Designing a nanobody against a viral tail protein

A tyrosine sits at the start of a short strand in the target, just after two glycines and just before a glutamate, a phenylalanine and another glutamate. This stretch offers aromatic surface, backbone groups and negative charge close together. The target is a tail protein from a viral metagenome, possibly a single domain of it, and the binder was a nanobody of 121 residues.

Target sequence: MANYDVTKGAGAIAELDFNRMFCARIPIVVADIIASDATLTAAGKIAASDVIRLWDVPAMTVLYPCFAFLKIVTAGTAGGTVNVGIAGSTEMFSGVSIATANVIHSVEDSATWGTDNYGGYEFESTDTIDITFVADETVGSFILFIPGCTSD

Starting nanobody: QVQLQESGGGLVQAGGSLRLSCAASRSIAYVKSRNWYRQPPGMQRELVATIDRYDNTDYADSVKGRFTISRDRARNTVYLQMNSLKPEDTGVYYCNANGYDYKDDEYKDYWGQGTQVTVSS

In silico complex, binder last:
């Protein structure tokens, strides 16, 4: 058995590029969302099962949903929960409480990390990161953090 | 769940052109390829064109030079431009995507319902 070293060869040069890493910071203020849309303003609330599109992720972006976290800055309605994912799904959070201020929810300790939580997700096409409110909400503010990498 | 929907099929005279579209309902994780297949009457489904994740394309010999596959990543849509159509091109055209499914930890094929293309002489 022989070992071959191509670390100095023309066709096998590893490259480190730390400029591609980022962490998206997405503030979510329920009152501001309600004020931003005429239908929501007229209703005075985000209704149960309403989906809010937070970010149009460019094609060929890789996100790491397994390292996302959601900070609850001010509480939502008692018993309120949200889902967070791609195109209205739950890849980052499923039924996570927004009812207690000053809490940070992380994905890495969740039982769902190995099911709908992808270690990396490369977007073939532009698509959205969404938050779905399970119950009616009129209050609360949160910050969603999603680490990512541009793939090219 | 990913859904693929074809459009743009129909009846066209020989020598004519059609453009098929395949819209995906959401971005597909780690797409390996997006493909067009066709099933001529009474025959098995055959690969017509493929586009990989880096926009490299390949074609069946029978359509090379006449058909062009392309992708619009902003609209999550793949196209098949079919020029110089022949009666032999008649069949049901299906779009296909191969992408990673984390729930089953494997690459899976996603299929559209198909769109009829009929080329008359």
């Amino acid at each position: 058995m022989a070992n071959y070293d191509v670390t100095k060869g023309a066709g096998a040069i590893a490259e480190l590029d730390f400029n591609r890493m980022f962490c998206a910071r997405i503030p979510i203020v329920v009152a501001d969302i309600i004020a931003s849309d005429a239908t929501l303003t007229a209703a005075g609330k985000i209704a149960a099962s309403d989906v809010i599109r937070l970010w149009d992720v460019p094609a060929m972006t890789v996100l790491y949903p397994c390292f996302a976290f959601l900070k609850i800055v001010t509480a939502g309605t008692a018993g309120g929960t949200v889902n967070v994912g791609i195109a209205g799904s739950t890849e980052m959070f499923s039924g996570v409480s927004i009812a207690t201020a000053n809490v940070i929810h992380s994905v890495e300790d969740s039982a769902t990390w190995g099911t709908d939580n992808y270690g990396g997700y490369e977007f073939e096409s532009t698509d959205t990161i969404d938050i779905t409110f399970v119950a009616d909400e009129t209050v609360g503010s949160f910050i969603l953090f999603i680490p990512g990498c541009t793939s090219d | 769940q990913v859904q693929l929907q074809e459009s743009g099929g129909g009846l066209v005279q020989a020598g004519g052109s059609l453009r098929l579209s395949c819209a995906a309902s959401r971005s597909i994780a780690y797409v390996k390829s997006r493909n067009w297949y066709r099933q001529p009457p009474g025959m098995q489904r055959e690969l017509v064109a493929t586009i990989d994740r880096y926009d490299n394309t390949d074609y069946a010999d029978s359509v090379k030079g006449r058909f062009t596959i392309s992708r619009d990543r902003a609209r999550n849509t793949v196209y098949l431009q079919m020029n110089s159509l022949k009666p032999e091109d008649t069949g049901v055209y299906y779009c296909n995507a191969n992408g990673y499914d984390y729930k089953d930890d494997e690459y899976k094929d996603y299929w559209g319902q198909g769109t009829q293309v009929t080329v008359s002489s």

All structures and outcomes here were computed, and none was checked by experiment. Residues are numbered sequentially along each chain, without an antibody numbering scheme. Each design added an edit to the running best and was compared with it, beginning from a nanobody that had no reliable modelled position on the target.

The first edit, V31N, replaced a valine in the binder's CDR1 loop that had no dependable contacts. Predicted binding was weaker. The nanobody still lacked a trustworthy pose, so contacts could not explain the decline, and the starting sequence remained the running best.

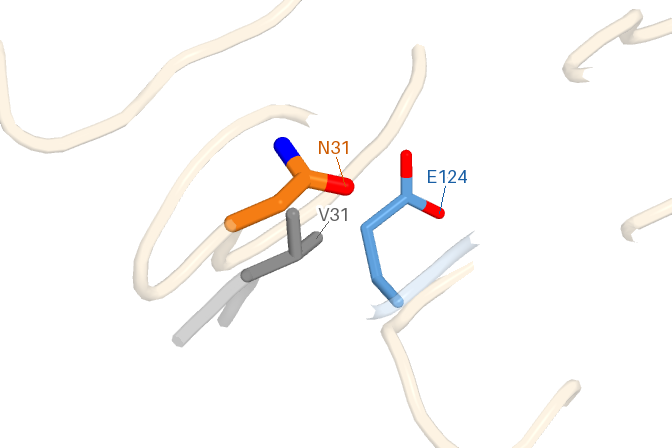
V31N near target Glu124, with the old side chain in gray, the new one in orange and target residues in blue. Dashes in these pictures mark polar contacts in a single prediction; the text goes by what most predictions agree on, which may be fewer bonds.

S27T added a methyl group to another CDR1 residue, a serine whose partners were likewise undefined. The edit was predicted to improve binding, and this design became the running best. In the pose that emerged, Thr27 packed against target Tyr121, Phe123 and Asp127, and its backbone hydrogen-bonded to Tyr121 and Asp127. It also hydrogen-bonded to Ser125 and to the backbone of Glu124 and Ser125. Threonine probably suited this spot because it kept a hydroxyl for the polar groups while adding a little surface for packing.

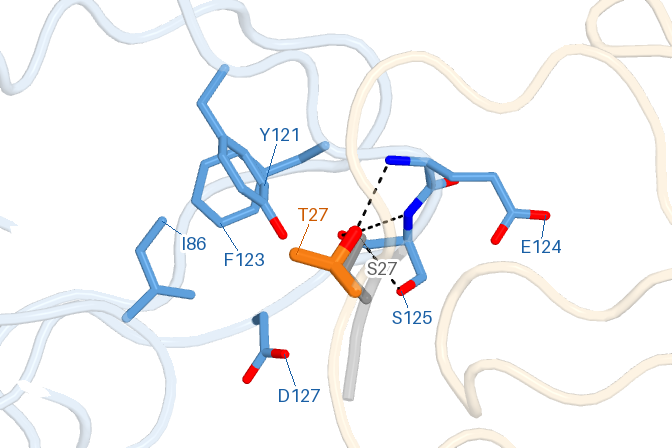
S27T beside target Tyr121, Phe123, Glu124, Ser125 and Asp127.

In CDR3, Y100T exchanged a tyrosine that only grazed target Tyr118 for a smaller residue. Predicted binding weakened, and Tyr100 stayed. The variant could not be placed with confidence. So light a contact hardly explained this, although the ring may have helped to support the loop.

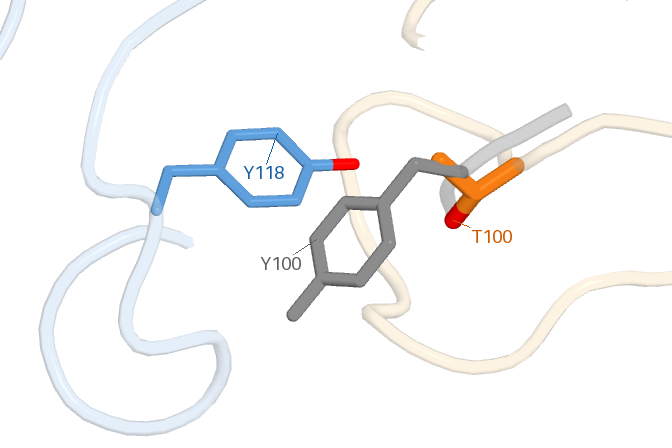
Y100T near target Tyr118.

T27F put an aromatic ring where the binder's threonine had packed on Tyr121, Phe123 and Asp127 and hydrogen-bonded to the Glu124–Ser125 turn. The predicted loss of binding was large, and the edit was dropped. No dependable pose remained. Despite the aromatic neighbours, phenylalanine was probably too bulky, and it had no hydroxyl to offer.

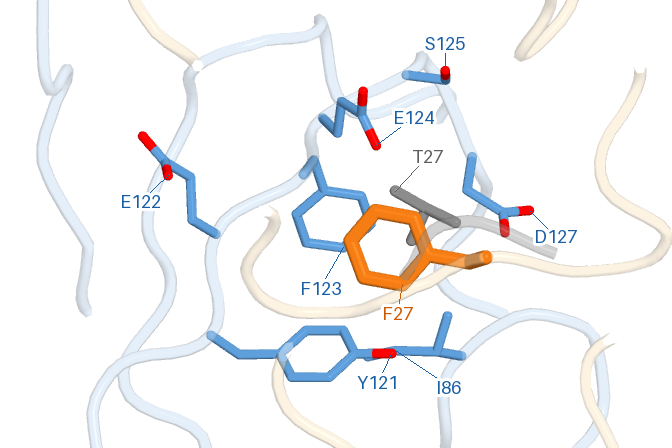
T27F among target Tyr121, Phe123, Glu124, Ser125 and Asp127.

R26S shortened the adjacent CDR1 arginine, which packed on target Ile86, formed a salt bridge with Glu91 and hydrogen-bonded to Tyr121. Predicted binding became much weaker, so the running best was unchanged. The modelled complex lost its definition. Serine, short and neutral, presumably could neither cover Ile86 nor pair with the glutamate.

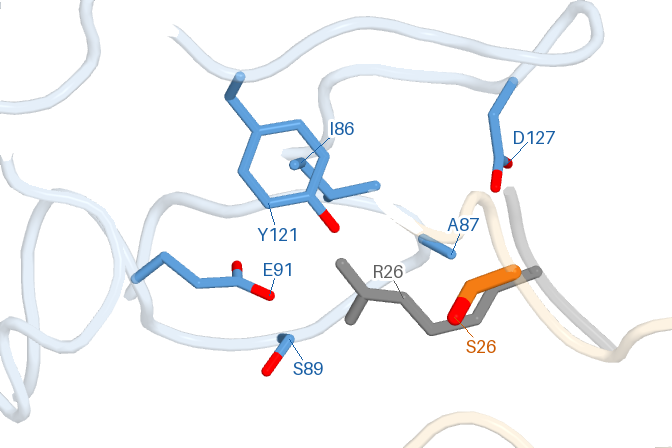
R26S with target Ile86, Glu91 and Tyr121.

R26K replaced the same arginine, with its contacts to Ile86, Glu91 and Tyr121, by lysine. Predicted binding was much stronger, and the new running best carried S27T+R26K. Lys26 kept the Glu91 salt bridge and the Ile86 packing, gave up the Tyr121 hydrogen bond, and gained packing on Ala87 and a hydrogen bond to Ser89. Binder Thr27 traded packing on Tyr121 for Ser125. In the framework, Arg71 now packed on target Glu124, and Arg73 made a backbone hydrogen bond with Ser125. The compact amino group of lysine may have fitted better than arginine's broad guanidinium, letting the whole nanobody settle.

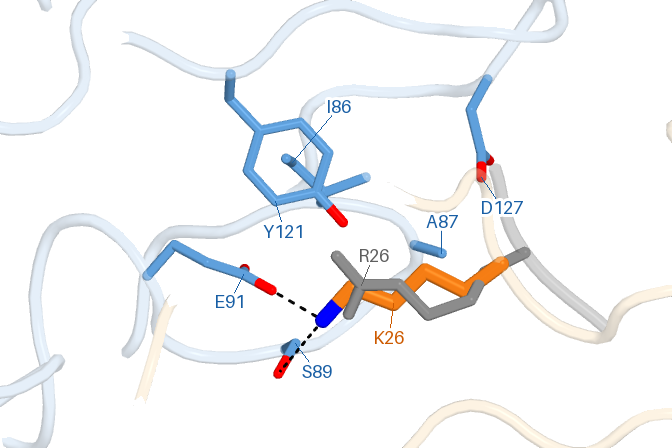
R26K with target Ile86, Ala87, Ser89, Glu91 and Tyr121.

In CDR2, R53S removed an arginine that formed a salt bridge with target Glu122. This was predicted to impair binding greatly and was not kept. Without a credible pose there were no new contacts to inspect, but the loss of a charge pair on this acidic surface was the likely cause.

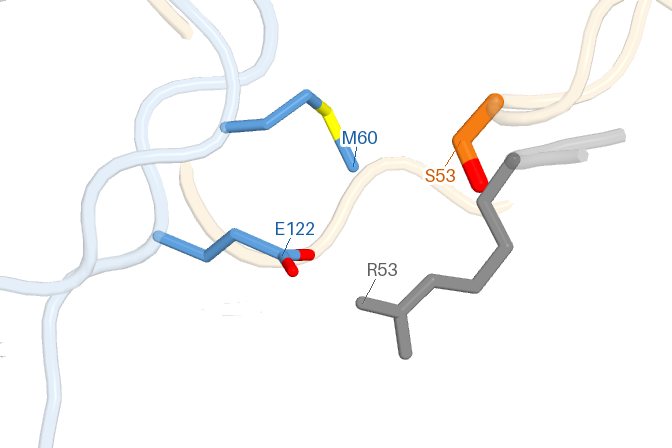
R53S near target Met60 and Glu122.

Y30L changed a CDR1 tyrosine that lay against target Gly120, Tyr121 and Glu122. It hydrogen-bonded to the Gly120 backbone, and its own backbone paired with that of Glu122. Predicted binding fell sharply, and the tyrosine was retained. Leu30 made only glancing contact with Gly120 and Glu122. Glycine leaves the backbone exposed, and a flat ring probably lay against it better than a branched side chain could.

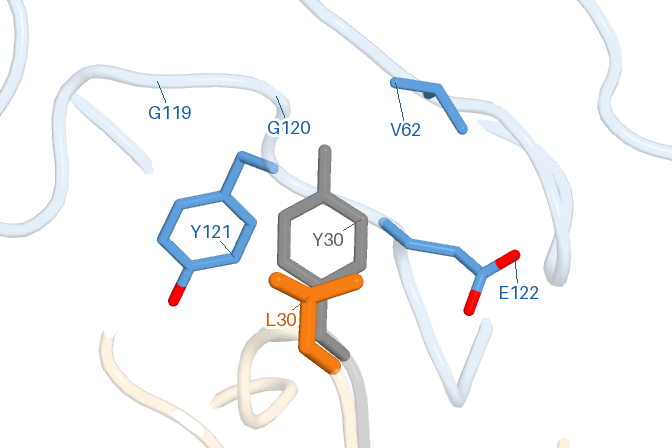
Y30L along target Gly120, Tyr121 and Glu122.

R53N offered asparagine in place of the binder arginine paired with Glu122. The result was far weaker predicted binding, and Arg53 stayed. Again the pose was uncertain. An amide can donate hydrogen bonds, yet it fared poorly just as serine had, suggesting that this position needed positive charge, length or both.

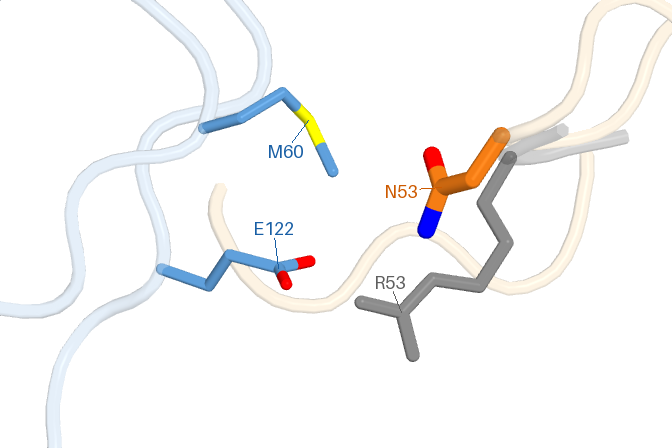
R53N, laid onto the earlier design's pose, near target Met60 and Glu122.

K26Y substituted tyrosine for the binder lysine that touched Ile86, Ala87, Ser89 and Glu91. Binding was predicted to suffer badly, and the edit was discarded. The nanobody no longer had a reliable placement. Tyrosine could in principle pack and hydrogen-bond, but like serine it could not form the salt bridge that both lysine and arginine had made.

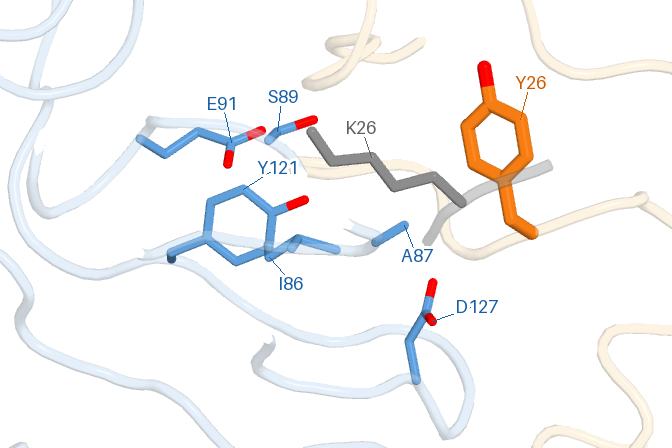
K26Y with target Ile86, Ala87, Ser89 and Glu91.

Y102E placed an acid in CDR3, where the tyrosine had packed on target Pro65, Asn117 and Tyr121. Predicted binding was much weaker, leaving the running best as it was. Glu102 merely brushed Asn117 and Gly120, and binder Arg34 and Arg71 both lost their packing on Glu124. Lost ring contacts may have mattered, as may a negative charge brought toward an already acidic target, but this design could not separate the two.

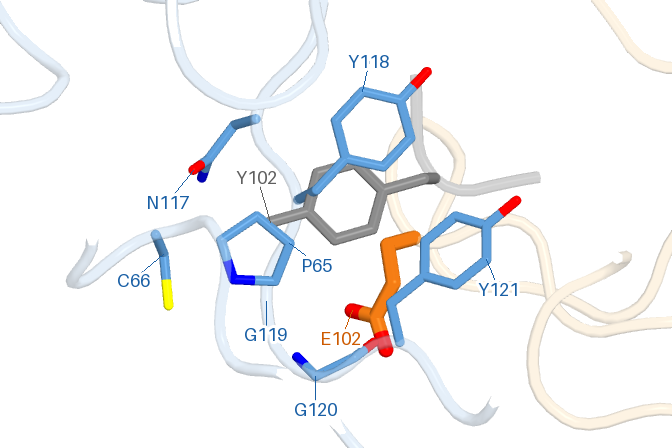
Y102E near target Pro65, Asn117, Gly120 and Tyr121.

T27L tested leucine at the binder threonine, which now packed on Phe123, Ser125 and Asp127 and hydrogen-bonded to the Glu124–Ser125 backbone. A steep drop in predicted binding followed, and Thr27 was kept. No convincing pose was found. Leucine, like phenylalanine, was larger and lacked a hydroxyl, supporting the idea of a tight, partly polar niche.

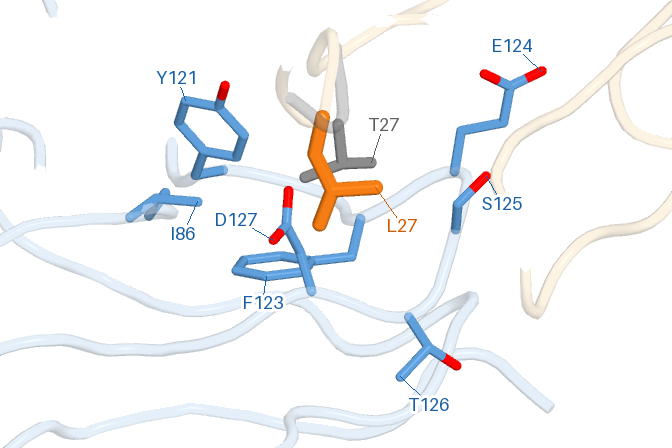
T27L, laid onto the earlier design's pose, among target Phe123, Glu124, Ser125 and Asp127.

Y102A cut the CDR3 tyrosine that rested on Pro65, Asn117 and Tyr121 down to a methyl group. Predicted binding was stronger, and the edit joined S27T+R26K in the running best. Ala102 packed on target Tyr118 and made a backbone hydrogen bond to it, while binder Ala29 and Tyr100 also gained packing on that ring. There were costs: Thr27 lost its packing on Ser125, Tyr30 lost its hydrogen bond to Gly120, and binder Asp101 came close to the like-charged target Asp116. A small, neutral residue probably let the loops close around Tyr118. Since the ring at 102 was dispensable, glutamate's poor showing more likely reflected its own charge or bulk.

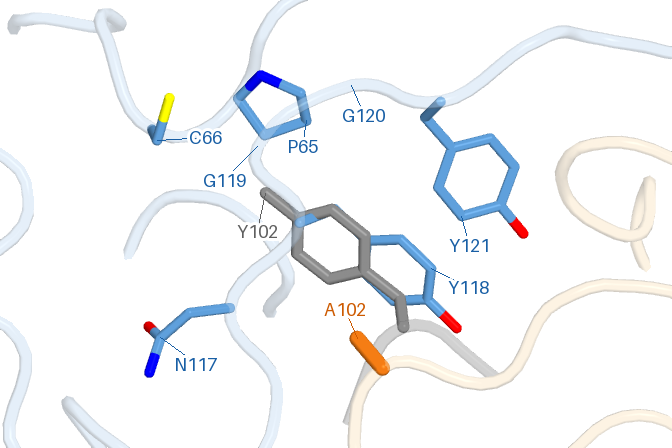
Y102A near target Pro65, Asn117, Tyr118 and Tyr121.

I28V trimmed one carbon from a CDR1 isoleucine that lightly touched target Tyr121, Glu122 and Glu124. The edit was predicted to impair binding severely and was set aside. The pose became unreliable, which those faint contacts did not explain. Isoleucine may have helped to shape the loop between Thr27 and Tyr30.

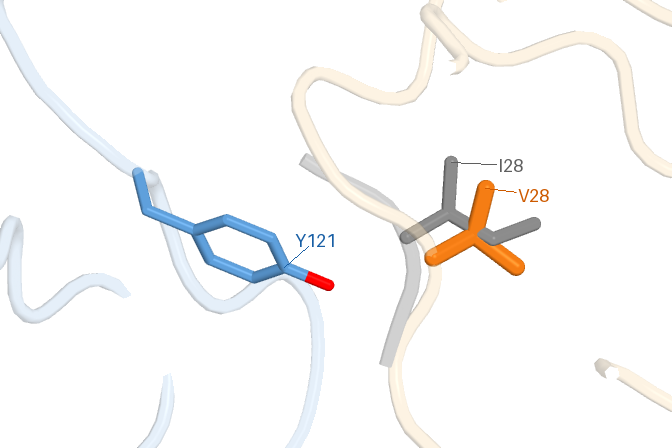
I28V near target Tyr121.

Y30Q put glutamine at the binder tyrosine that still packed on Gly120, Tyr121 and Glu122 and paired backbones with Glu122. Predicted binding was far weaker, and the running best stood. This variant had no well-defined pose. With both a nonpolar and a polar replacement faring badly, the broad, flat ring seemed to be what mattered.

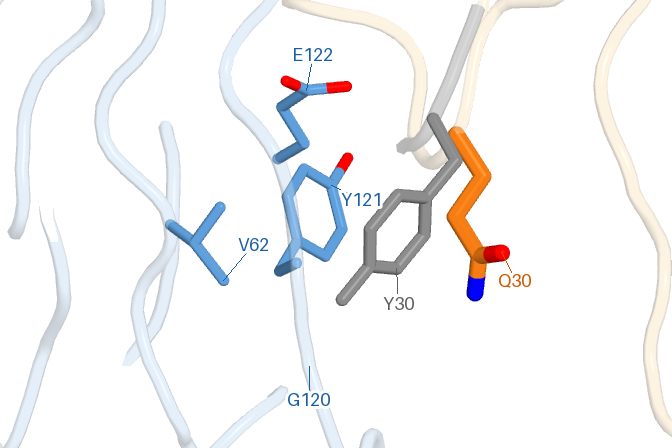
Y30Q along target Gly120, Tyr121 and Glu122.

The best design overall carried R26K+S27T+Y102A. It had a confident modelled interface and much stronger predicted binding than the start.

Final nanobody: QVQLQESGGGLVQAGGSLRLSCAASKTIAYVKSRNWYRQPPGMQRELVATIDRYDNTDYADSVKGRFTISRDRARNTVYLQMNSLKPEDTGVYYCNANGYDAKDDEYKDYWGQGTQVTVSS

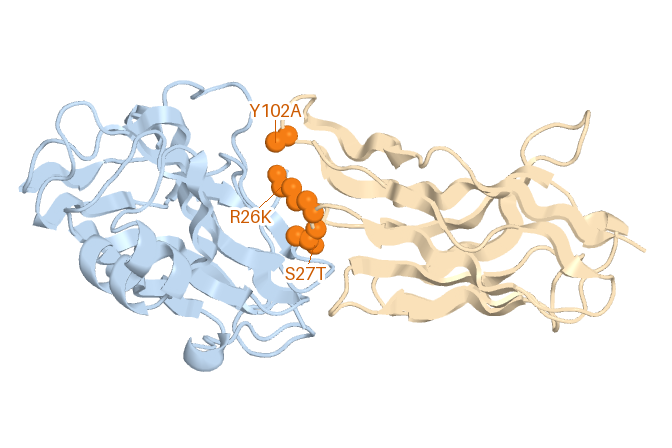
The whole final complex, with the target in pale blue, the binder in pale orange and the side chains that differ from the start as orange spheres.

Against this target, the predictions favored a CDR1 fitted closely along the stretch from Tyr118 to Asp127. Binder position 26 did best with lysine reaching Glu91, position 27 with the small, hydroxyl-bearing threonine beside Phe123, and position 30 with tyrosine lying on Gly120 to Glu122. Isoleucine at 28 was preferred despite its slight contact. In CDR3, the predictions favored alanine at 102 and tyrosine at 100, both against target Tyr118.

Positive charge complemented the target's glutamates. Binder Arg53 paired with Glu122, while Arg34 and Arg71 paired with Glu124, and framework Arg73 and Asn76 hydrogen-bonded to the turn around Ser125. Of these, only Arg53 was tested by editing. The changes to avoid, as modelled, were neutral residues at 26 or 53, large hydrophobic ones at 27, a shorter side chain at 28, asparagine at 31, loss of the ring at 30 or 100, and an acid at 102.